The binder covers a mostly helical, largely nonpolar surface of the Mpv17-like protein from Potamilus streckersoni, with charged residues around its edges. It is an 89-residue minibinder that presents two helices to this surface.

Target sequence: MMQSVLKKRPLMRTMIAYGFVNVTADALEQNLISKKKVYDSLKTVRVTLVGTFLVAPLVFNWIRLTERLLPSKKVPAVLIKVLCDQFLFAPVAITTFYIGTNILERQKDLLAEWKRKFFPTWTTGMMFWPIAQAINFRFIPWELKTIYLPCCSLIWTTYLCYMKEK

Starting binder: HEEEKEEEKEEEKEEDKLQVALLEKFMNKAEPFMMKMLEEELMEELEEIEKNGGDPEEVEEAKLDYEIDKMGVKMYMEFILKGLRKKVQ

The predicted pose of the binder on its target:
């Protein structure tokens, strides 16, 4: 019952919600972290489009796949899901972010930035997401997960926007 | 030296114009696609409700959800286009 309900979330709602998360994250990064004198609206558009049309479908389908293959909420199954997230999904998602934004920037060498930034981004994610997910699975009631996970995603995406500026 | 700086700024403005044009073309094609997906999701939900007894309250809820989602798509499109217009001004 609960697993079926979670799998029925519409793809379009995920795409639009992810889009607004990306808009918010990039605005925060440009204004509070990088403190840019002139706001780069094209960067916001590029990050947001990659988030909406590439990353969100990946996330949506990954969640459906992992809940279909490992529906258990017991600790061993949760640990396996976290490992799969970090060693299978995270590399794909990070690569999609860098390559996707590079394509929209019309970069000649799509891989140069990815080669420099992939490993630092991935290792930072390995520090962030297991902690965030452990808190989520251990302490966050299911009613509050709809607030907690978007907040985690906002923090992570702000970091990605920072790495893109760097 | 100063002349090279002016040429770099001019090339950057031309690249920005090309990016805006490409992204605007993409958005004009993406909006009808997203609206079509929303309609298909509504039709599938209405068919399932009909098979389960056709509860009028469930039909109304499905239509309300559809209108909310459609508003979300329109707001998203408006926000992106506004960001593109700012860059070319």
């Amino acid at each position: 019952m609960m697993q079926s309900v979670l799998k029925k979330r519409p793809l379009m709602r995920t795409m639009i919600a992810y889009g607004f998360v990306n808009v918010t994250a990039d605005a925060l990064e440009q204004n509070l972290i990088s403190k840019k004198k002139v706001y780069d609206s094209l960067k916001t558009v590029r990050v947001t489009l990659v988030g909406t049309f590439l990353v969100a479908p990946l996330v949506f389908n990954w969640i459906r796949l992992t809940e279909r293959l490992l529906p258990s909420k017991k600790v061993p199954a949760v640990l396996i899901k976290v490992l799969c997230d970090q060693f299978l999904f995270a590399p794909v998602a990070i690569t999609t972010f860098y390559i996707g934004t590079n394509i929209l920037e019309r970069q000649k060498d799509l891989l140069a930035e990815w080669k420099r930034k992939f490993f630092p981004t991935w290792t930072t994610g390995m520090m962030f997401w297991p902690i965030a997910q452990a808190i989520n699975f251990r302490f966050i009631p299911w009613e509050l997960k709809t607030i907690y996970l978007p907040c985690c995603s906002l923090i992570w995406t702000t970091y990605l926007c920072y790495m893109k500026e760097k | 030296h100063e002349e090279e700086k002016e040429e770099e700024k001019e090339e950057e403005k031309e690249e920005d114009k090309l990016q805006v044009a490409l992204l605007e073309k993409f958005m004009n094609k993406a909006e009808p696609f997203m609206m079509k997906m929303l309609e298909e999701e509504l039709m599938e939900e209405l068919e399932e409700i009909e098979k389960n007894g056709g509860d009028p309250e469930e039909v109304e809820e499905a239509k309300l959800d559809y209108e909310i989602d459609k508003m979300g798509v329109k707001m998203y499109m408006e926000f992106i286009l506004k960001g593109l217009r700012k860059k070319v001004q």

All structures and binding effects here come from computation, not experiment. Each variant is made from the best design so far, called the template, and compared with it. Mutations always refer to the binder.

## Position 42

Is the p.Leu42Phe variant predicted to be a stronger binder than the template, or a weaker one? A stronger one. Neither side chain at this first-helix position touches the target steadily, although the neighbouring binder residue Glu41 gains contact with target Pro10. Any benefit is presumably indirect. This variant becomes the template.

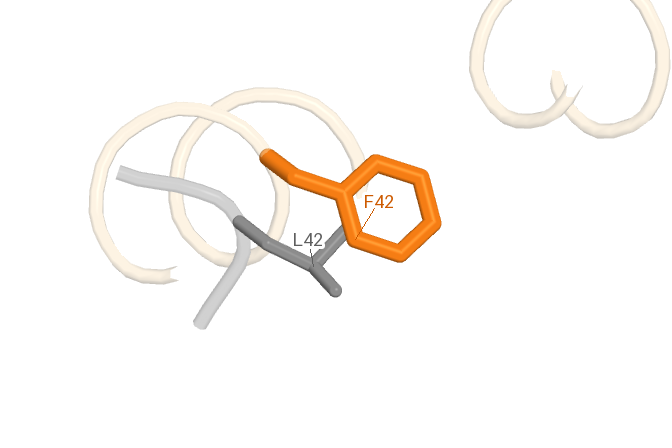
The site of p.Leu42Phe has no target residue near enough to draw; close-ups show old side chains in gray, new ones in orange and target residues in blue. The close-ups each come from a single predicted structure, whose polar contacts are dashed; the discussion ignores those that don't recur across predictions.

## Position 30

Is p.Ala30Leu modelled as a poorer binder than the template? Yes, far poorer. Ala30, on the first helix, rests against target Phe53, whereas the variant cannot be placed reliably. There may be too little room for leucine. Alanine stays.

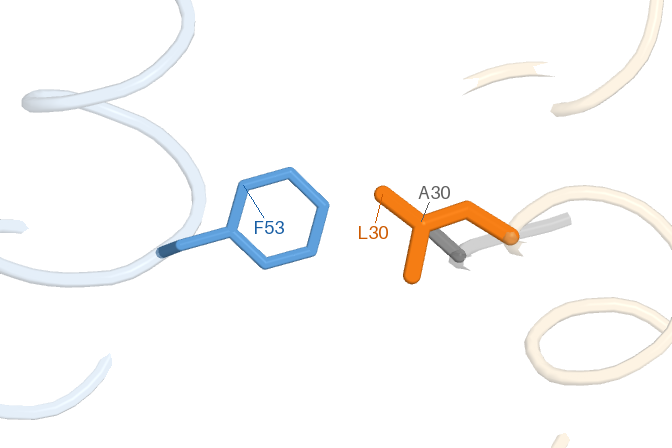
The p.Ala30Leu site beside target Phe53.

## Positions 41 and 76

Does p.Glu41Arg/p.Tyr76His improve predicted binding? No, it is much worse, and the binding arrangement becomes uncertain. Glu41 touches target Pro10 and hydrogen-bonds to the backbone of Leu11 and Met12, an acceptor role arginine cannot fill. Tyr76, on the second helix, lies against target Gly19, Phe20, Thr48 and Thr52, hydrogen-bonding to the last. Histidine is smaller and more polar. Either change could be responsible, and both are dropped.

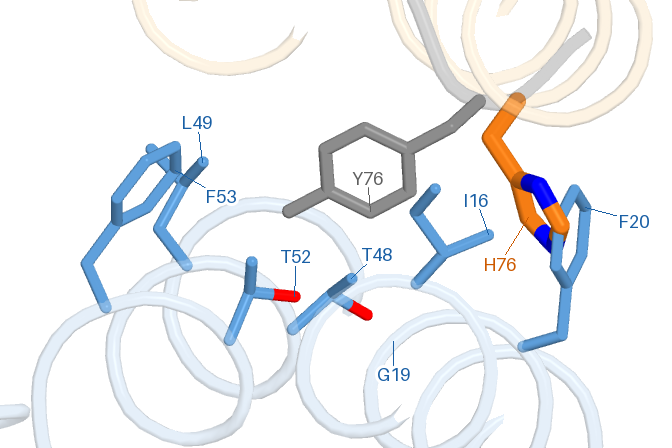
The p.Tyr76His site, overlaid on the earlier pose, with target Ile16, Gly19, Phe20, Thr48, Leu49, Thr52 and Phe53.

## Positions 26 and 41

Is complex formation predicted to be favoured or disfavoured by p.Phe26Trp/p.Glu41Phe? Strongly disfavoured, with no dependable model of the complex. Tryptophan may be too bulky where Phe26, on the first helix, meets target Phe53, and phenylalanine cannot make the hydrogen bonds of Glu41. These effects cannot be separated, and the template stands.

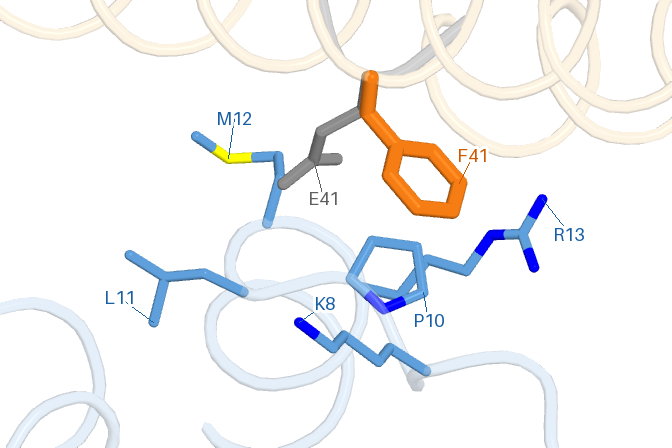
The p.Glu41Phe site, overlaid on the earlier pose, with target Lys8, Pro10, Leu11, Met12 and Arg13.

## Position 27

If p.Met27Glu were the only difference from the template, would predicted binding remain the same? No, it would decrease. Met27 leans from the first helix onto target Leu49, while glutamate finds no lasting partner, probably because a charge suits that greasy surface poorly. Binder Met37 gains contact with target Leu11, but binder Asp69 and Ile80 lose their packing against target Arg13 and Val45, respectively. Methionine stays.

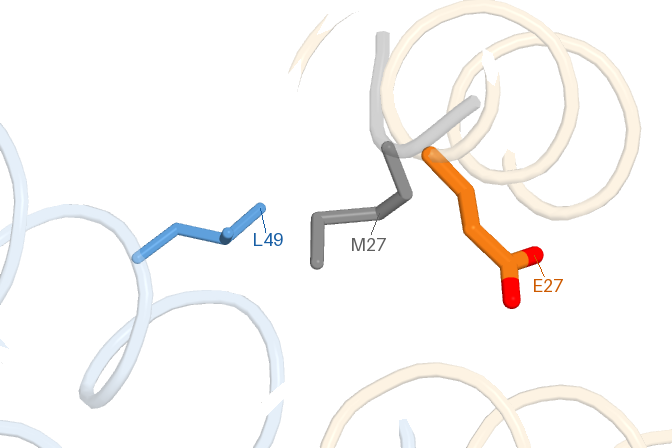
The p.Met27Glu site beside target Leu49.

## Position 76

Would one expect the p.Tyr76Ile variant to bind less well than the template? Yes, much weaker binding is expected, and its placement is unresolved. Isoleucine is nonpolar but short and branched, so it probably cannot cover target Gly19, Phe20, Thr48 and Thr52 as a flat ring does. The mutation is dropped.

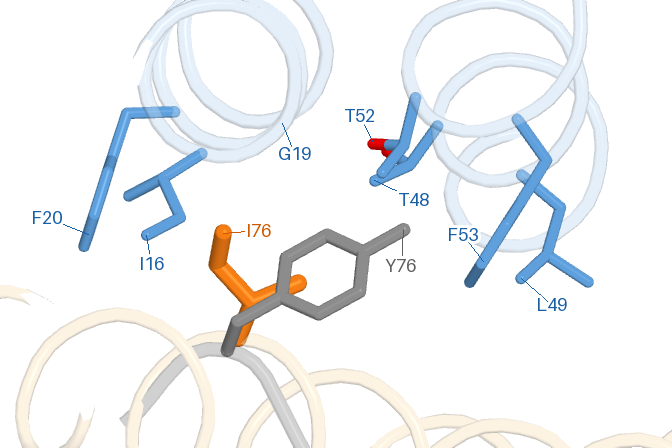
The p.Tyr76Ile site with target Ile16, Gly19, Phe20, Thr48, Leu49, Thr52 and Phe53.

## Position 34

Is p.Met34Asn predicted to make a stronger binder or a weaker one? A weaker one. Met34, on the first helix, nestles among target Met12, Ile16 and Phe53. Asparagine keeps only Phe53, adding a hydrogen bond to its backbone, and the binder shifts. Binder Leu22 and Leu23 gain contacts, but binder Phe26 and Ala30 leave target Phe53, and binder Met37 leaves target Met12. A short polar group seems a poor substitute, so methionine stays.

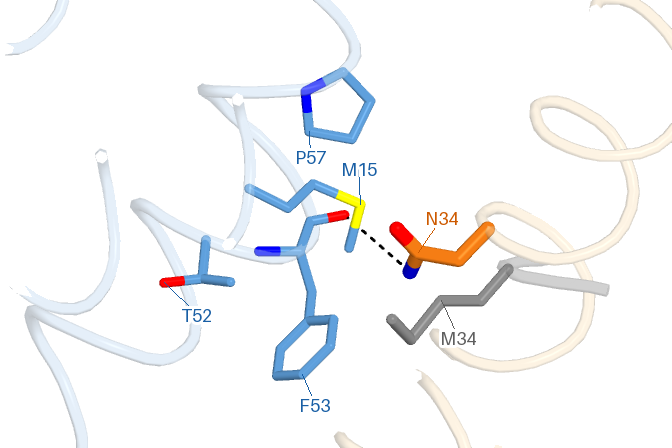
The p.Met34Asn site, with the old binder overlaid on the new pose, near target Met15, Thr52, Phe53 and Pro57.

## Positions 18 and 76

Is p.Leu18Glu/p.Tyr76His computed to be a poorer binder? Yes, far poorer, with no trustworthy placement. In the template, Leu18 on the first helix touches target Arg106, and Tyr76 covers the patch around target Gly19. Both variants carrying His76 fare badly, which casts suspicion on it without isolating it. Neither mutation is kept.

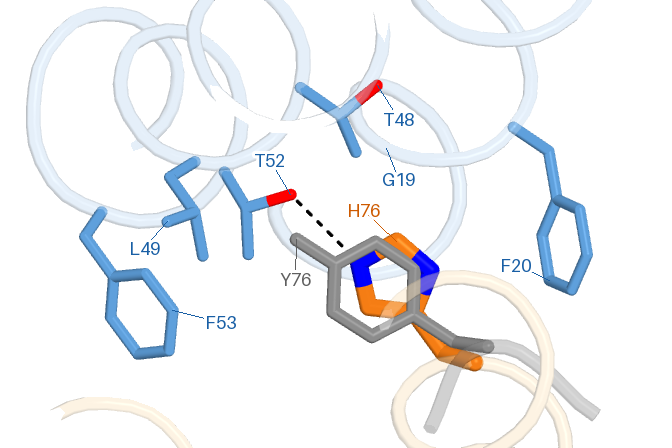
The p.Tyr76His site with target Gly19, Phe20, Thr48, Leu49, Thr52 and Phe53.

## Positions 76 and 79

Does p.Tyr76Phe/p.Phe79Leu improve predicted binding? Yes, it goes up. Phe76 gives up the hydrogen bond to target Thr52 but retains the ring's other contacts and adds target Ile16 and Phe53. One helical turn along, Leu79 keeps contact with target Phe20 and also reaches Val23. Given the histidine and isoleucine results, a six-membered ring at 76 seems to matter more than the hydroxyl. Credit belongs to the pair, and both enter the template.

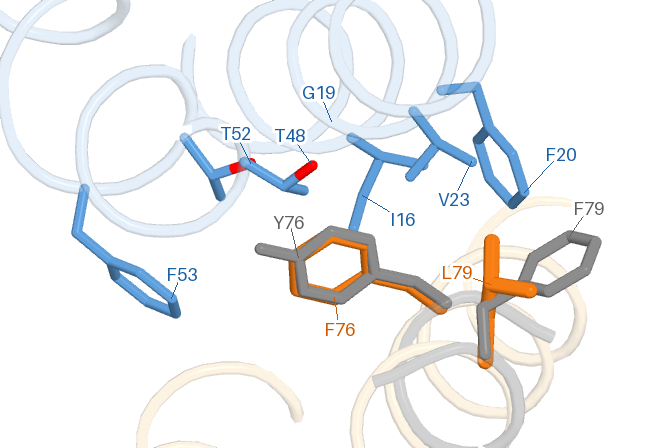
The p.Tyr76Phe/p.Phe79Leu sites with target Ile16, Gly19, Phe20, Val23, Thr48, Thr52 and Phe53.

## Position 83

Is complex formation favoured or disfavoured by p.Gly83Leu in the model? Favoured. Gly83, on the second helix, offers just a backbone hydrogen bond to target Ser41. Leucine preserves it and settles against target Ser41, Thr44 and Val45, apparently filling empty space; it also generally suits a helix better than glycine. Although binder Leu18 loses touch with target Arg106, this becomes the template.

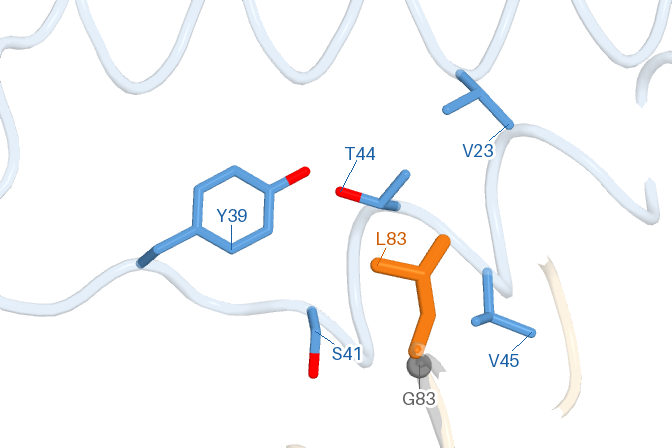
The p.Gly83Leu site with target Val23, Tyr39, Ser41, Thr44 and Val45.

## Position 43

With p.Met43Gln as the only difference, would predicted binding remain the same? Yes, roughly. Neither residue at this first-helix position engages the target consistently, which may explain why a polar replacement is tolerated. The template is unchanged.

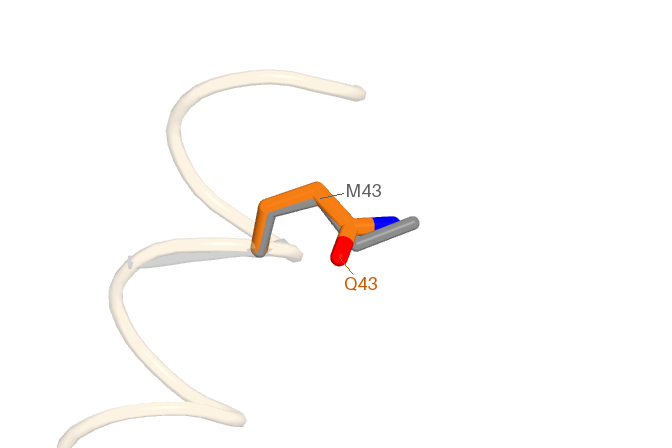
The p.Met43Gln site, with no target residue near enough to draw.

## Positions 65 and 87

Would one anticipate weaker binding from p.Asp65Glu/p.Lys87Ala? No, comparable binding is predicted. On the second helix, Glu65 keeps the salt bridge to target Arg13, though packing against that arginine is lost both here and at binder Asp69. Ala87 forfeits the salt bridge to target Asp40, but still touches target Leu42 and forms a backbone hydrogen bond to Ser41. Binder Leu18 and Val20 gain contacts with target Arg106 and Leu42, respectively. Gains and losses may cancel, and the template stands.

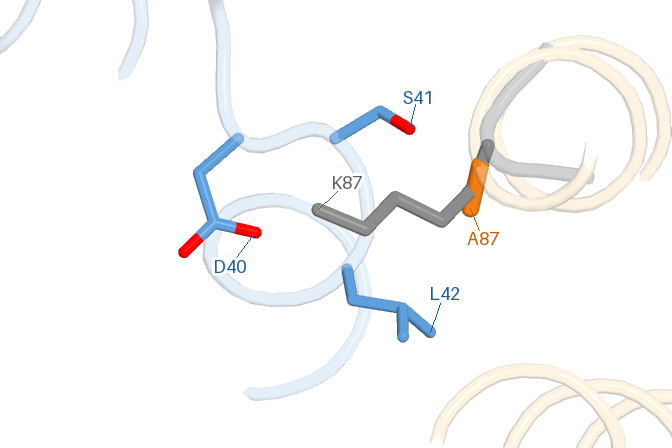
The p.Lys87Ala site with target Asp40, Ser41 and Leu42.

## Position 34 again

Is p.Met34Phe modelled as a stronger binder or a weaker one? A weaker one. The ring keeps target Met12 and Phe53 but trades Ile16 for Met15. Asparagine also loses Ile16, suggesting that methionine's long, flexible shape matters as well as its nonpolar character. Methionine stays.

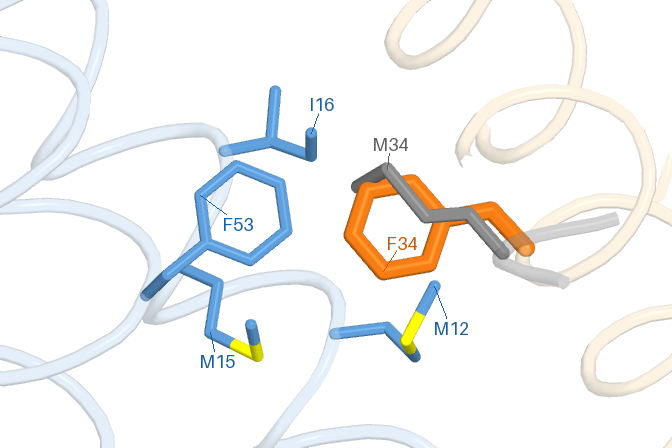
The p.Met34Phe site with target Met12, Met15, Ile16 and Phe53.

## Positions 15 and 65

Is p.Glu15Lys/p.Asp65Glu predicted to be a poorer binder? Yes, a poorer one. Glu15, on the first helix, forms a salt bridge with target Arg106, while lysine carries the same charge as arginine and makes no stable contact. Glu65 preserves both packing and charge pairing with target Arg13. The charge reversal is the likelier cause, though it is not tested alone. Both mutations are dropped.

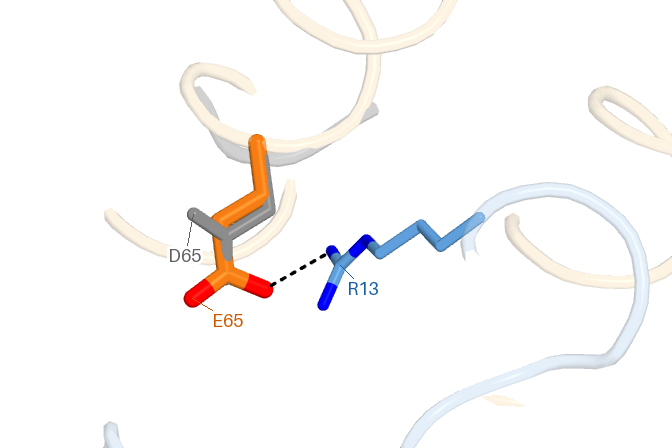
The p.Asp65Glu site beside target Arg13.

## Positions 65 and 86

Does p.Asp65Glu/p.Lys86Ala improve predicted binding? No, it stays about the same. Glu65 holds the salt bridge to target Arg13, while packing against it lapses here and at binder Asp69. Lys86, on the second helix, only grazes target Tyr39 and Ser41, and alanine grazes Ser41 alone, so little seems to be at stake. The template stands.

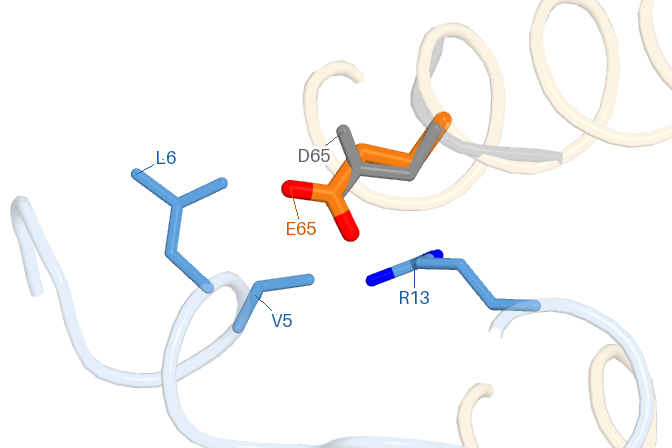
The p.Asp65Glu site with target Val5, Leu6 and Arg13.

## Position 26

Is modelled complex formation favoured or disfavoured by p.Phe26Tyr? Disfavoured. Phe26 lies against target Leu49 and Phe53, whereas tyrosine maintains neither contact. This nonpolar spot may not accommodate a larger, more polar ring, which would also fit the earlier variant containing tryptophan. Phenylalanine stays.

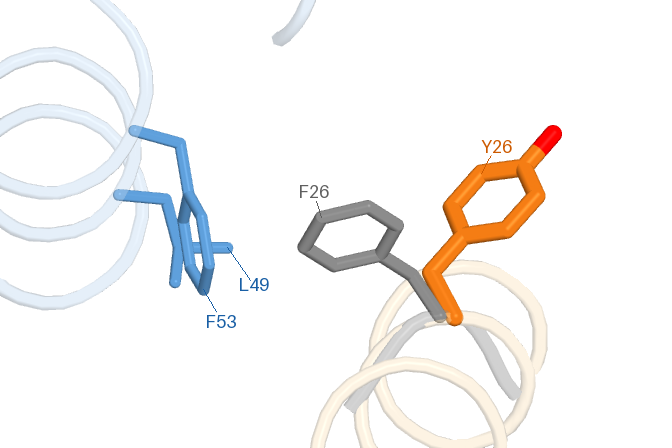
The p.Phe26Tyr site with target Leu49 and Phe53.

## What the predictions favor

The best design carries p.Leu42Phe/p.Tyr76Phe/p.Phe79Leu/p.Gly83Leu. It is predicted to bind far better than the starting binder, and its interface is modelled with confidence.

Final binder: HEEEKEEEKEEEKEEDKLQVALLEKFMNKAEPFMMKMLEEEFMEELEEIEKNGGDPEEVEEAKLDYEIDKMGVKMFMELILKLLRKKVQ

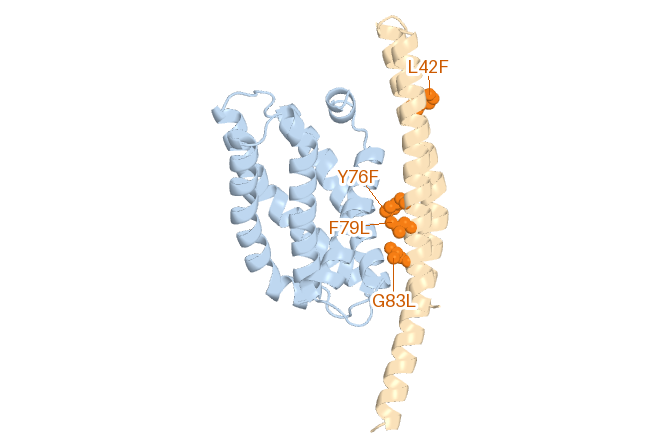
The final complex, with the target in pale blue, the binder in pale orange and side chains that differ from the start as orange spheres.

The predictions favor closely fitted nonpolar side chains at the centre. Along the binder's first helix, Phe26 and Met27 cover target Leu49, small Ala30 meets target Phe53, and flexible Met34 spans target Met12, Ile16 and Phe53. Along the second, they favor Phe76 paired with Leu79 over the target's Ile16, Gly19, Phe20 and Val23, and leucine at 83 against target Thr44 and Val45. Binder Phe42 is favored too, without direct contact.

At the edges, the models support acidic binder residues: Glu15 facing target Arg106, residues 65 and 69 facing target Arg13, and Glu41 accepting hydrogen bonds from the target backbone at Leu11 and Met12. Binder positions 43, 86 and 87 appear more forgiving.

The predictions argue against leucine at binder position 30, glutamate at 27, tyrosine at 26, asparagine or phenylalanine at 34, and isoleucine at 76. Histidine at 76, tryptophan at 26, lysine at 15 and replacement of Glu41 also look risky, though that evidence comes only from paired mutations.